Antibody variants against an Oligoflexus antitoxin

The target is an MbcA/ParS/Xre antitoxin family protein from Oligoflexus: MPNITAPSINQKERDRILTQAVLKAAGILALSQNDLSQIIGESEATMSRTFQGARTIRERSKEGELAVMLIRAFRSLDAIVGGKEQAIRHWFHTSNRHMGEMVPAELVKSVEGLSHVCAYLDAMRGKI

The starting antibody Fv, numbered sequentially along each chain, is: VH: QVQLQQSGPELVRPGASVKISCKASGYTFTRSSMNWVKQRPGQGLEWIGWILLLFGSIKYNEKFKGKATLTVDKSSSTAFMQLSSLTSEDSAVYFCATHYYGIADYWGQGTTVTVSS VL: DIVMTQAAFSNPVTLGTSASISCRSSKSLLGPFNINFLYWYLQRPGQSPQLLIYRASNRFSGVPDRFSGSGSGTDFALRISRVEAEDVGVYYCGQHLEDPDTFGTGTKLELK

This is the structural model for those sequences.
């Protein structure tokens, strides 16, 4: 095992902040632990440890990239509805025509679907 | 930049079938819907149906079920509409149109289908 | 199906003056996020329809600012200030809230 370097304190803090943000977003979006594990590509066991505080999501990982995308989708939706959590949950869990009659909460479980939801919400907010 | 190029005019006999193409360029084909619209002289615009390409969903206006069949070839970014069992009521201009996230809307130039005996 | 109602002809207008075209839907077009899924199109003879206004009030790219849309719910209007000769054609309203997409029968803009 030649060179194993622990993350810097700044990187550990970024990982902690990311983890807290995605868990908060998942809570408001009414996503279960199993839902979040499917969205960011981790096992249920790994996600259980993350919810318990025994693990952080590494910002510089594929899991971290997907977590950032989910947080962006959440923030866009939150901005559109002015912080109304019931409106956030309603839209996120309701099928609609613009999502191919699919539910956004299910779409975000694939990279392509998550990207689509992000792009759609950006368009609804008036961002390109 | 966004361009929808349709196939040329068709003169066909009653009872035949015709297949119209719509080749897309200048945008991400899979991030939009492809719609088909019929226009007869003096009758305005009738929506035929759409394919939402990302999910493979297809929806038809009930009036056109059994008349129109929508397909796509993703590798060539081309959408198709086949019209079957043609009658004089099918003589019209047919448009393809893409809807990009409800904020943009682009139309092909139209394909005239003339059904004559 | 949502029925879209338009008059067949506008009131005739003189070049350089304003015109207004009305559209009424049989059902509210308010969708998610309180967005009206109402669209305005112009079709000149021999051409395909072209988008003017999306979501009731937003001008599409390249559309002159003399075009504006207004209204909400079931009642909508397209206003054209300083009408020019190139504005002549048939104006359609359409809805993209529910399948099937439906369009009004079109309003022909007439010059005096």

All structures and binding effects described here are computed, and however believable, none has been measured.

The first variant is heavy-chain S57F + light-chain P32G. Ser57 grazes target Gly100, and Pro32 only just reaches target Trp91. Predicted binding is far weaker than for the starting design, which stays the baseline. No reliable bound structure emerges, so contacts cannot explain the drop or assign it to either replacement.

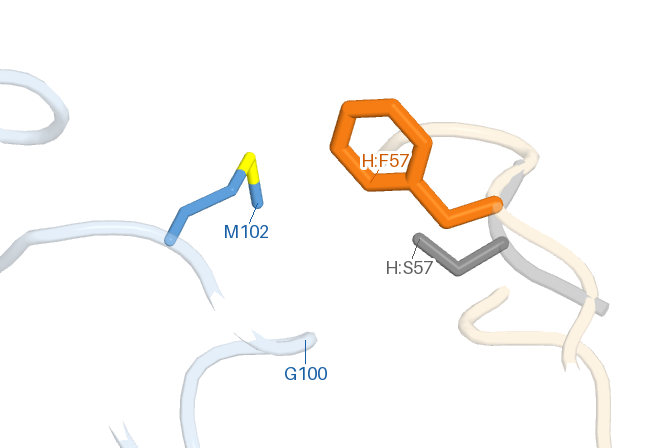
Heavy-chain S57F near target Gly100 and Met102, with the old side chain gray, the new one orange and target residues blue. Here and below, any dashes link polar atoms that lie close in one sampled model; the text follows the consensus of the predictions, so the two can differ.

Heavy-chain R31A + light-chain R55V replaces two arginines: Arg31 hydrogen-bonds to target Ser115, and Arg55 lies against target Met124. The pair weakens predicted binding. The antibody's placement becomes uncertain, though the shorter side chains plausibly fall short of those partners.

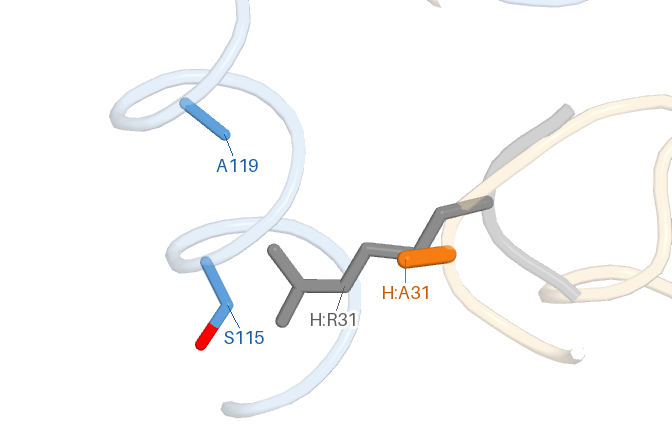
Heavy-chain R31A beside target Ser115 and Ala119.

Heavy-chain R31T changes only the arginine that bonds to target Ser115. Again predicted binding is weaker, with no dependable structure to inspect. Threonine can form hydrogen bonds too, so arginine's reach or charge probably matters here.

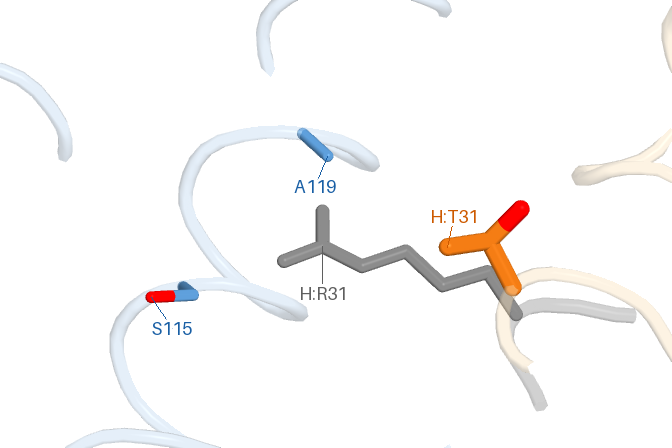
Heavy-chain R31T beside target Ser115 and Ala119.

Light-chain F37Q + R55V alters Phe37, which rests on target His98, and Arg55, next to target Met124. This variant is also predicted to bind more weakly. Its contacts cannot be modelled with confidence, but lost packing at either position could be responsible.

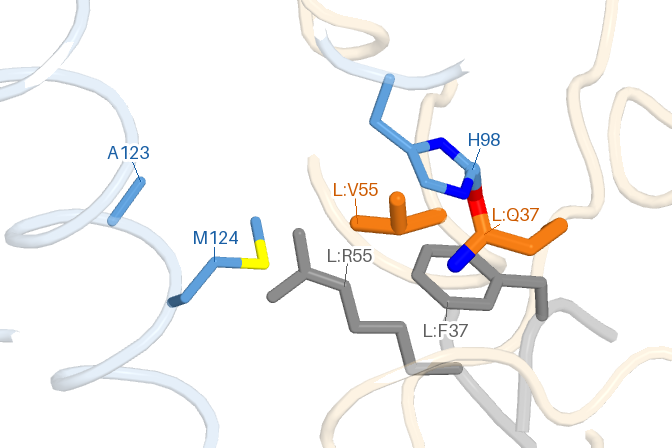
Light-chain F37Q + R55V with target His98, Ala123 and Met124.

Heavy-chain S57T adds a methyl group to the serine that skims target Gly100. Predicted binding is essentially unchanged, and the starting design remains the baseline. Threonine sits more closely against Gly100, apparently to little benefit.

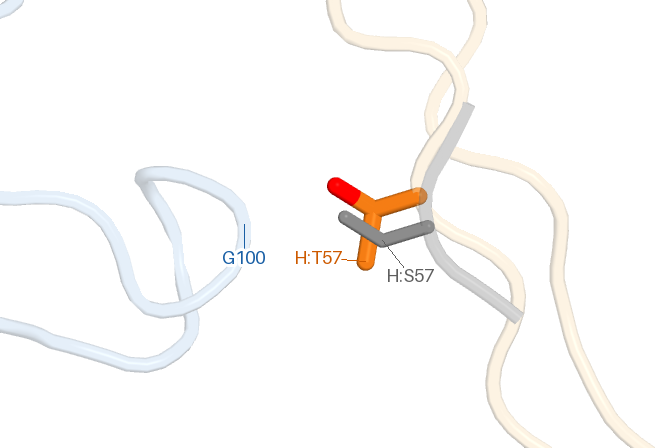
Heavy-chain S57T next to target Gly100.

In heavy-chain Y101F + light-chain P32F, the outgoing tyrosine lies along a target helix at His116, Ala119, Tyr120 and Ala123, while the proline brushes target Trp91. Predicted binding is stronger, and this variant becomes the baseline. Phe101 keeps most of the helix contacts, and Phe32 spreads over target His90, Trp91, Thr94 and Asn96. Heavy-chain Trp50 gains target Gly100, although the light chain gives up some contact with target Leu121 and Arg97. The surface buried by Phe32 is a plausible source of the gain, but neither replacement is tested alone.

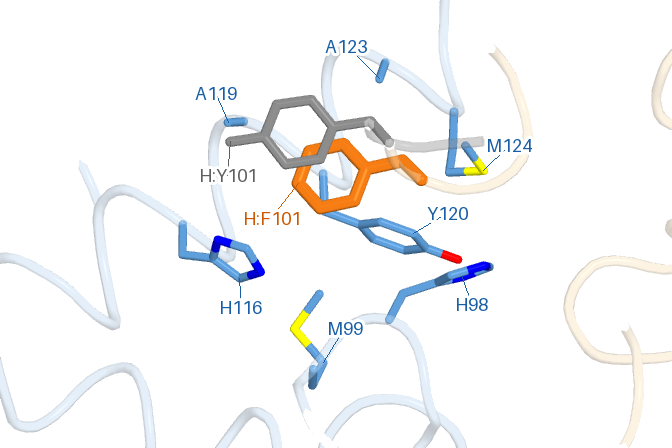
Heavy-chain Y101F among target residues including His116, Ala119, Tyr120 and Ala123.

Next comes heavy-chain S57K + light-chain D99T. In the baseline, Ser57 hydrogen-bonds to the backbone of target Gly100, and Asp99 forms a salt bridge with target Arg97 while sitting near the like charge of target Glu101. The combination strengthens predicted binding, and both replacements are carried forward. Lys57 lies against target Met102, and Thr99 hydrogen-bonds to Glu101. Heavy-chain Lys59 also forms a salt bridge with Glu101, and the backbone of light-chain His96 bonds to target His98. Together the replacements probably make the antibody a better electrostatic partner for that glutamate.

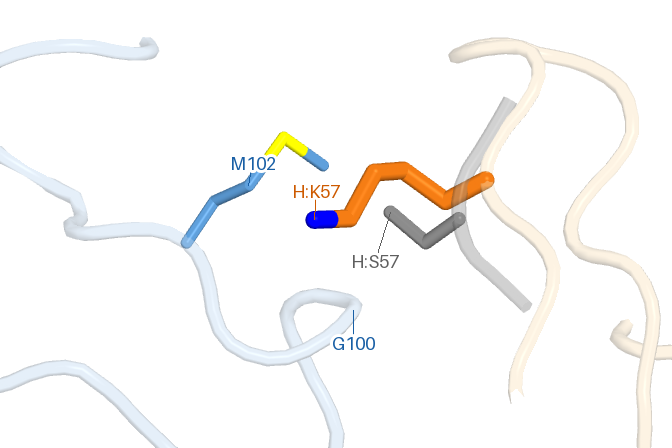
Heavy-chain S57K with target Gly100 and Met102.

Light-chain F33L + F37H changes Phe33, which sits in a hydrophobic patch of target Leu77, Ile80, Val81, Trp91 and Met124, and Phe37, on target His98. Predicted binding is weaker. Leu33 retains only Ile80 and Trp91, whereas His37 keeps its packing and adds a hydrogen bond to His98. Poorer coverage of the patch may outweigh that bond, though the two effects cannot be separated.

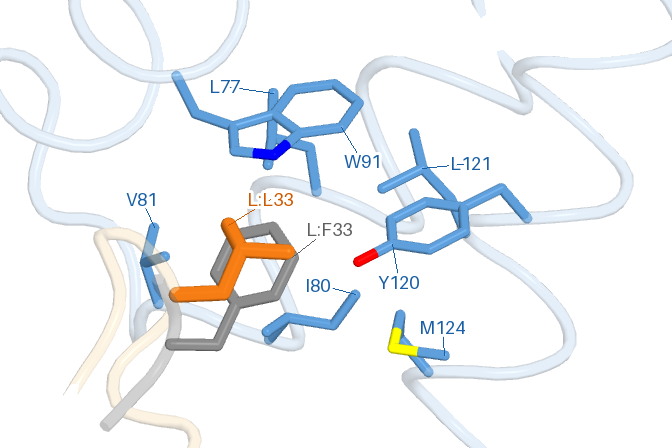
Light-chain F33L with target residues including Leu77, Ile80, Val81 and Trp91.

Heavy-chain F101I exchanges the ring on target His116, Ala119, Tyr120 and Ala123 for a branched aliphatic side chain. The result is weaker predicted binding. Ile101 touches only Tyr120, suggesting that hydrophobicity alone is insufficient and that a broad ring is needed to span these helical turns.

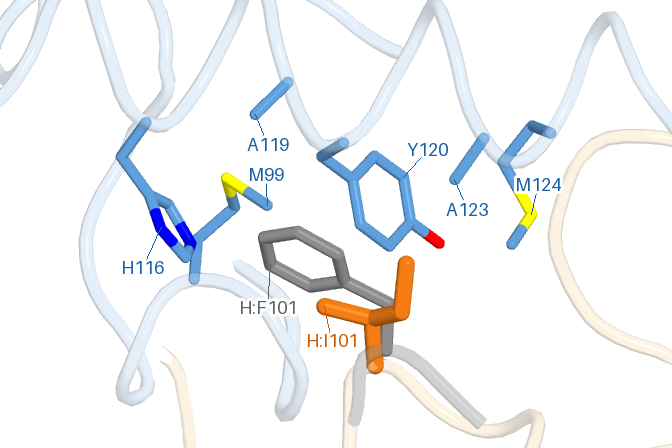
Heavy-chain F101I with target residues including His116, Ala119, Tyr120 and Ala123.

Heavy-chain F101P + light-chain T99V replaces the same ring along with the threonine bonded to target Glu101. Here too, predicted binding weakens. Pro101 meets target His98 and Tyr120 but leaves the rest of the helix, and Val99 rests on target Arg97 with no hydroxyl to offer Glu101. Both losses could contribute.

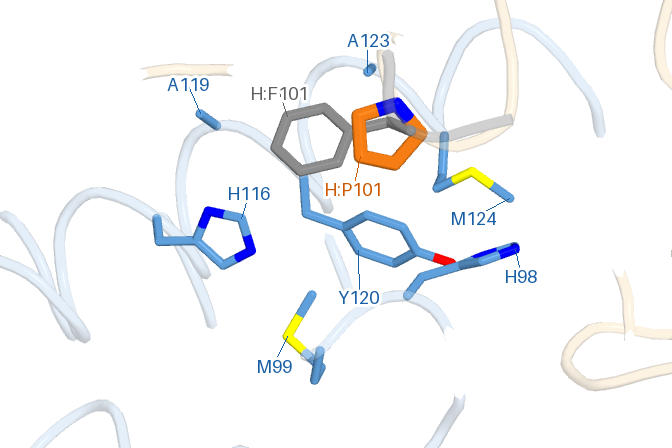
Heavy-chain F101P with target residues including His98, His116 and Tyr120.

Light-chain H96I changes a residue whose backbone hydrogen-bonds to target His98. Predicted binding stays about level, so the baseline keeps histidine. Ile96 preserves the bond and adds packing against His98. The tolerance makes sense if the main chain supplies the useful interaction.

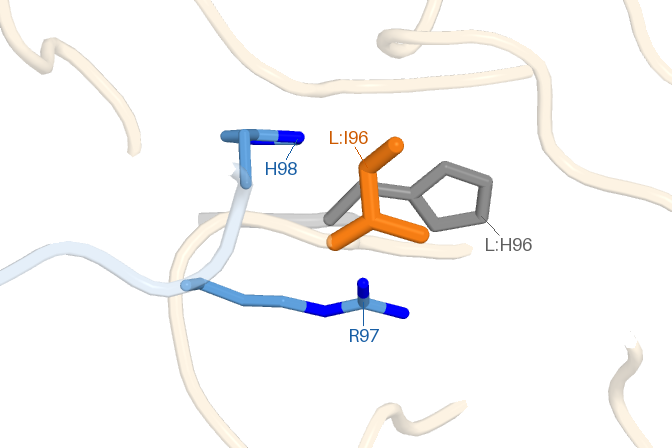
Light-chain H96I beside target Arg97 and His98.

In heavy-chain G102N + light-chain D101N, the original glycine makes faint contact with target His98, and the aspartate forms a salt bridge with target Arg97. Predicted binding is much weaker. Asn102 packs against and hydrogen-bonds to His98, while Asn101 holds Arg97 by a hydrogen bond without the charge pairing. Heavy-chain Arg31 and Ile103 lose contact with target Ala119 and Ile128, respectively. The missing salt bridge, a loop that needs glycine's flexibility, or both may account for the fall despite the added contacts.

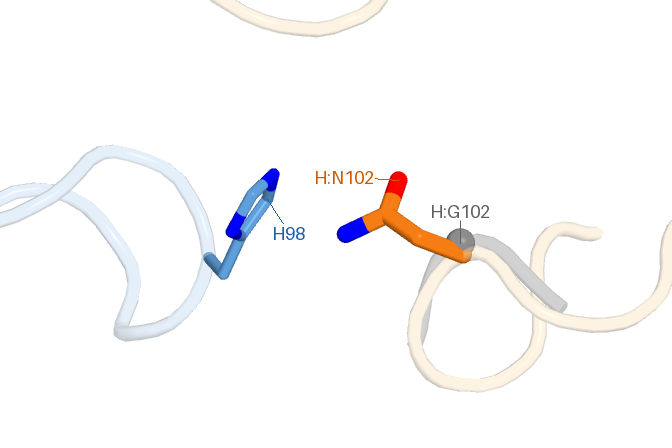
Heavy-chain G102N next to target His98.

Heavy-chain F55I + H99Y involves Phe55, which covers target Met102, Leu107, Gly113 and His116, and His99, at the fringe of target Arg97. There is little change in predicted binding, and neither replacement is kept. Ile55 contacts target Leu107, Glu112 and His116, while Tyr99 still hardly reaches Arg97. New packing by heavy-chain Leu52 and Leu54 may offset the lost contacts with Met102 and the lost bond from heavy-chain Arg31 to target Ser115.

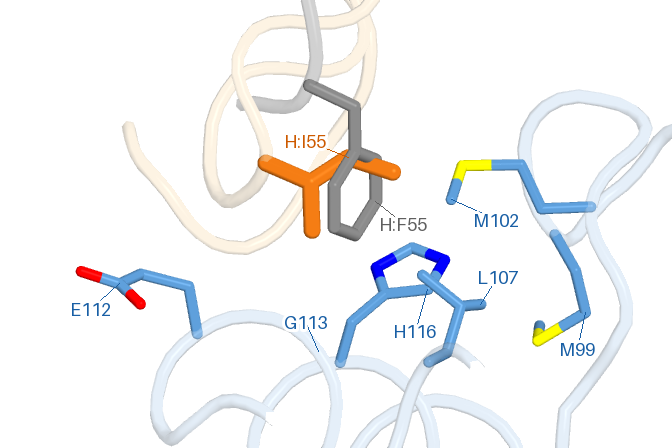
Heavy-chain F55I with target residues including Met102, Leu107, Glu112 and His116.

Heavy-chain L54P + light-chain T99D replaces the leucine against target His116 and restores aspartate where threonine bonds to target Glu101. Binding is predicted to be weaker. Pro54 still touches His116, and Asp99 regains its salt bridge with target Arg97 but again puts a negative charge near Glu101. Heavy-chain contacts with target Gly100, Met102 and Ala119 also slip. Repulsion would fit the earlier gain involving D99T, though proline may also distort its loop.

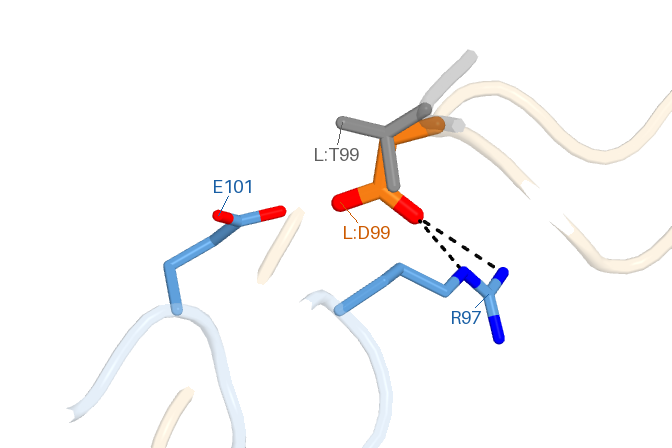
Light-chain T99D with target Arg97 and Glu101.

Heavy-chain H99E puts an acid in place of the histidine that grazes target Arg97. Predicted binding is stronger, making this the new baseline. Glu99 forms a salt bridge with Arg97 and a hydrogen bond to target His98. Light-chain His96 gains packing on Arg97, while light-chain Phe33 loses target Met124. The gain belongs to this single replacement and probably reflects charge pairing that neither histidine nor tyrosine provides.

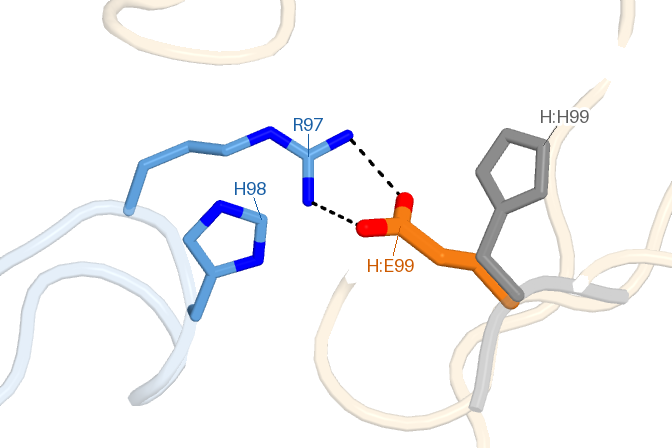
Heavy-chain H99E beside target Arg97 and His98.

The best design overall carries heavy-chain S57K + H99E + Y101F and light-chain P32F + D99T. Its modelled interface is confident, and its predicted binding is far stronger than at the start. Its sequence is: VH: QVQLQQSGPELVRPGASVKISCKASGYTFTRSSMNWVKQRPGQGLEWIGWILLLFGKIKYNEKFKGKATLTVDKSSSTAFMQLSSLTSEDSAVYFCATEYFGIADYWGQGTTVTVSS VL: DIVMTQAAFSNPVTLGTSASISCRSSKSLLGFFNINFLYWYLQRPGQSPQLLIYRASNRFSGVPDRFSGSGSGTDFALRISRVEAEDVGVYYCGQHLETPDTFGTGTKLELK

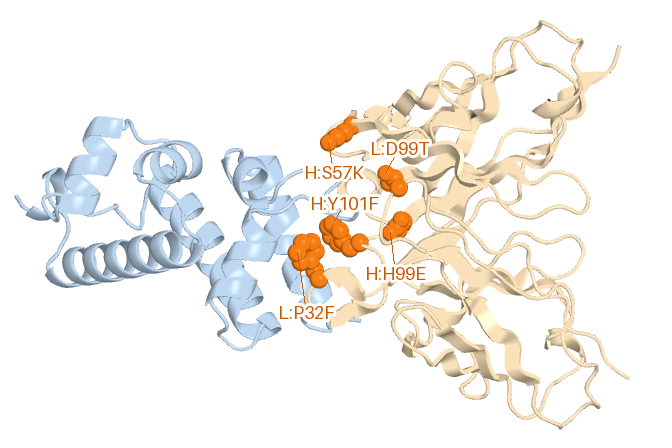
The whole final complex, with the target pale blue, the antibody pale orange and side chains that differ from the start as orange spheres.

The predictions favor broad aromatic side chains on this target's nonpolar surfaces: heavy-chain Phe101 along target His116, Ala119 and Tyr120, light-chain Phe33 on target Leu77, Ile80, Val81 and Trp91, and light-chain Phe32 beside target His90 and Trp91. Heavy-chain Leu54 and Phe55 add hydrophobic cover around target Glu112 and His116, and the long heavy-chain Arg31 reaches target Ser115.

On the target loop from Arg97 to Glu101, they favor carefully placed charge. Heavy-chain Glu99 and light-chain Asp101 pair with target Arg97, while heavy-chain Lys59 and the neutral, polar light-chain Thr99 suit target Glu101. Single replacements argue against shortening heavy-chain Arg31 or removing the ring at heavy-chain 101. Paired replacements argue, less conclusively, against shrinking light-chain Phe33 or Arg55, neutralizing light-chain Asp101, enlarging heavy-chain Gly102, or placing an acid at light-chain 99, next to the target's own glutamate.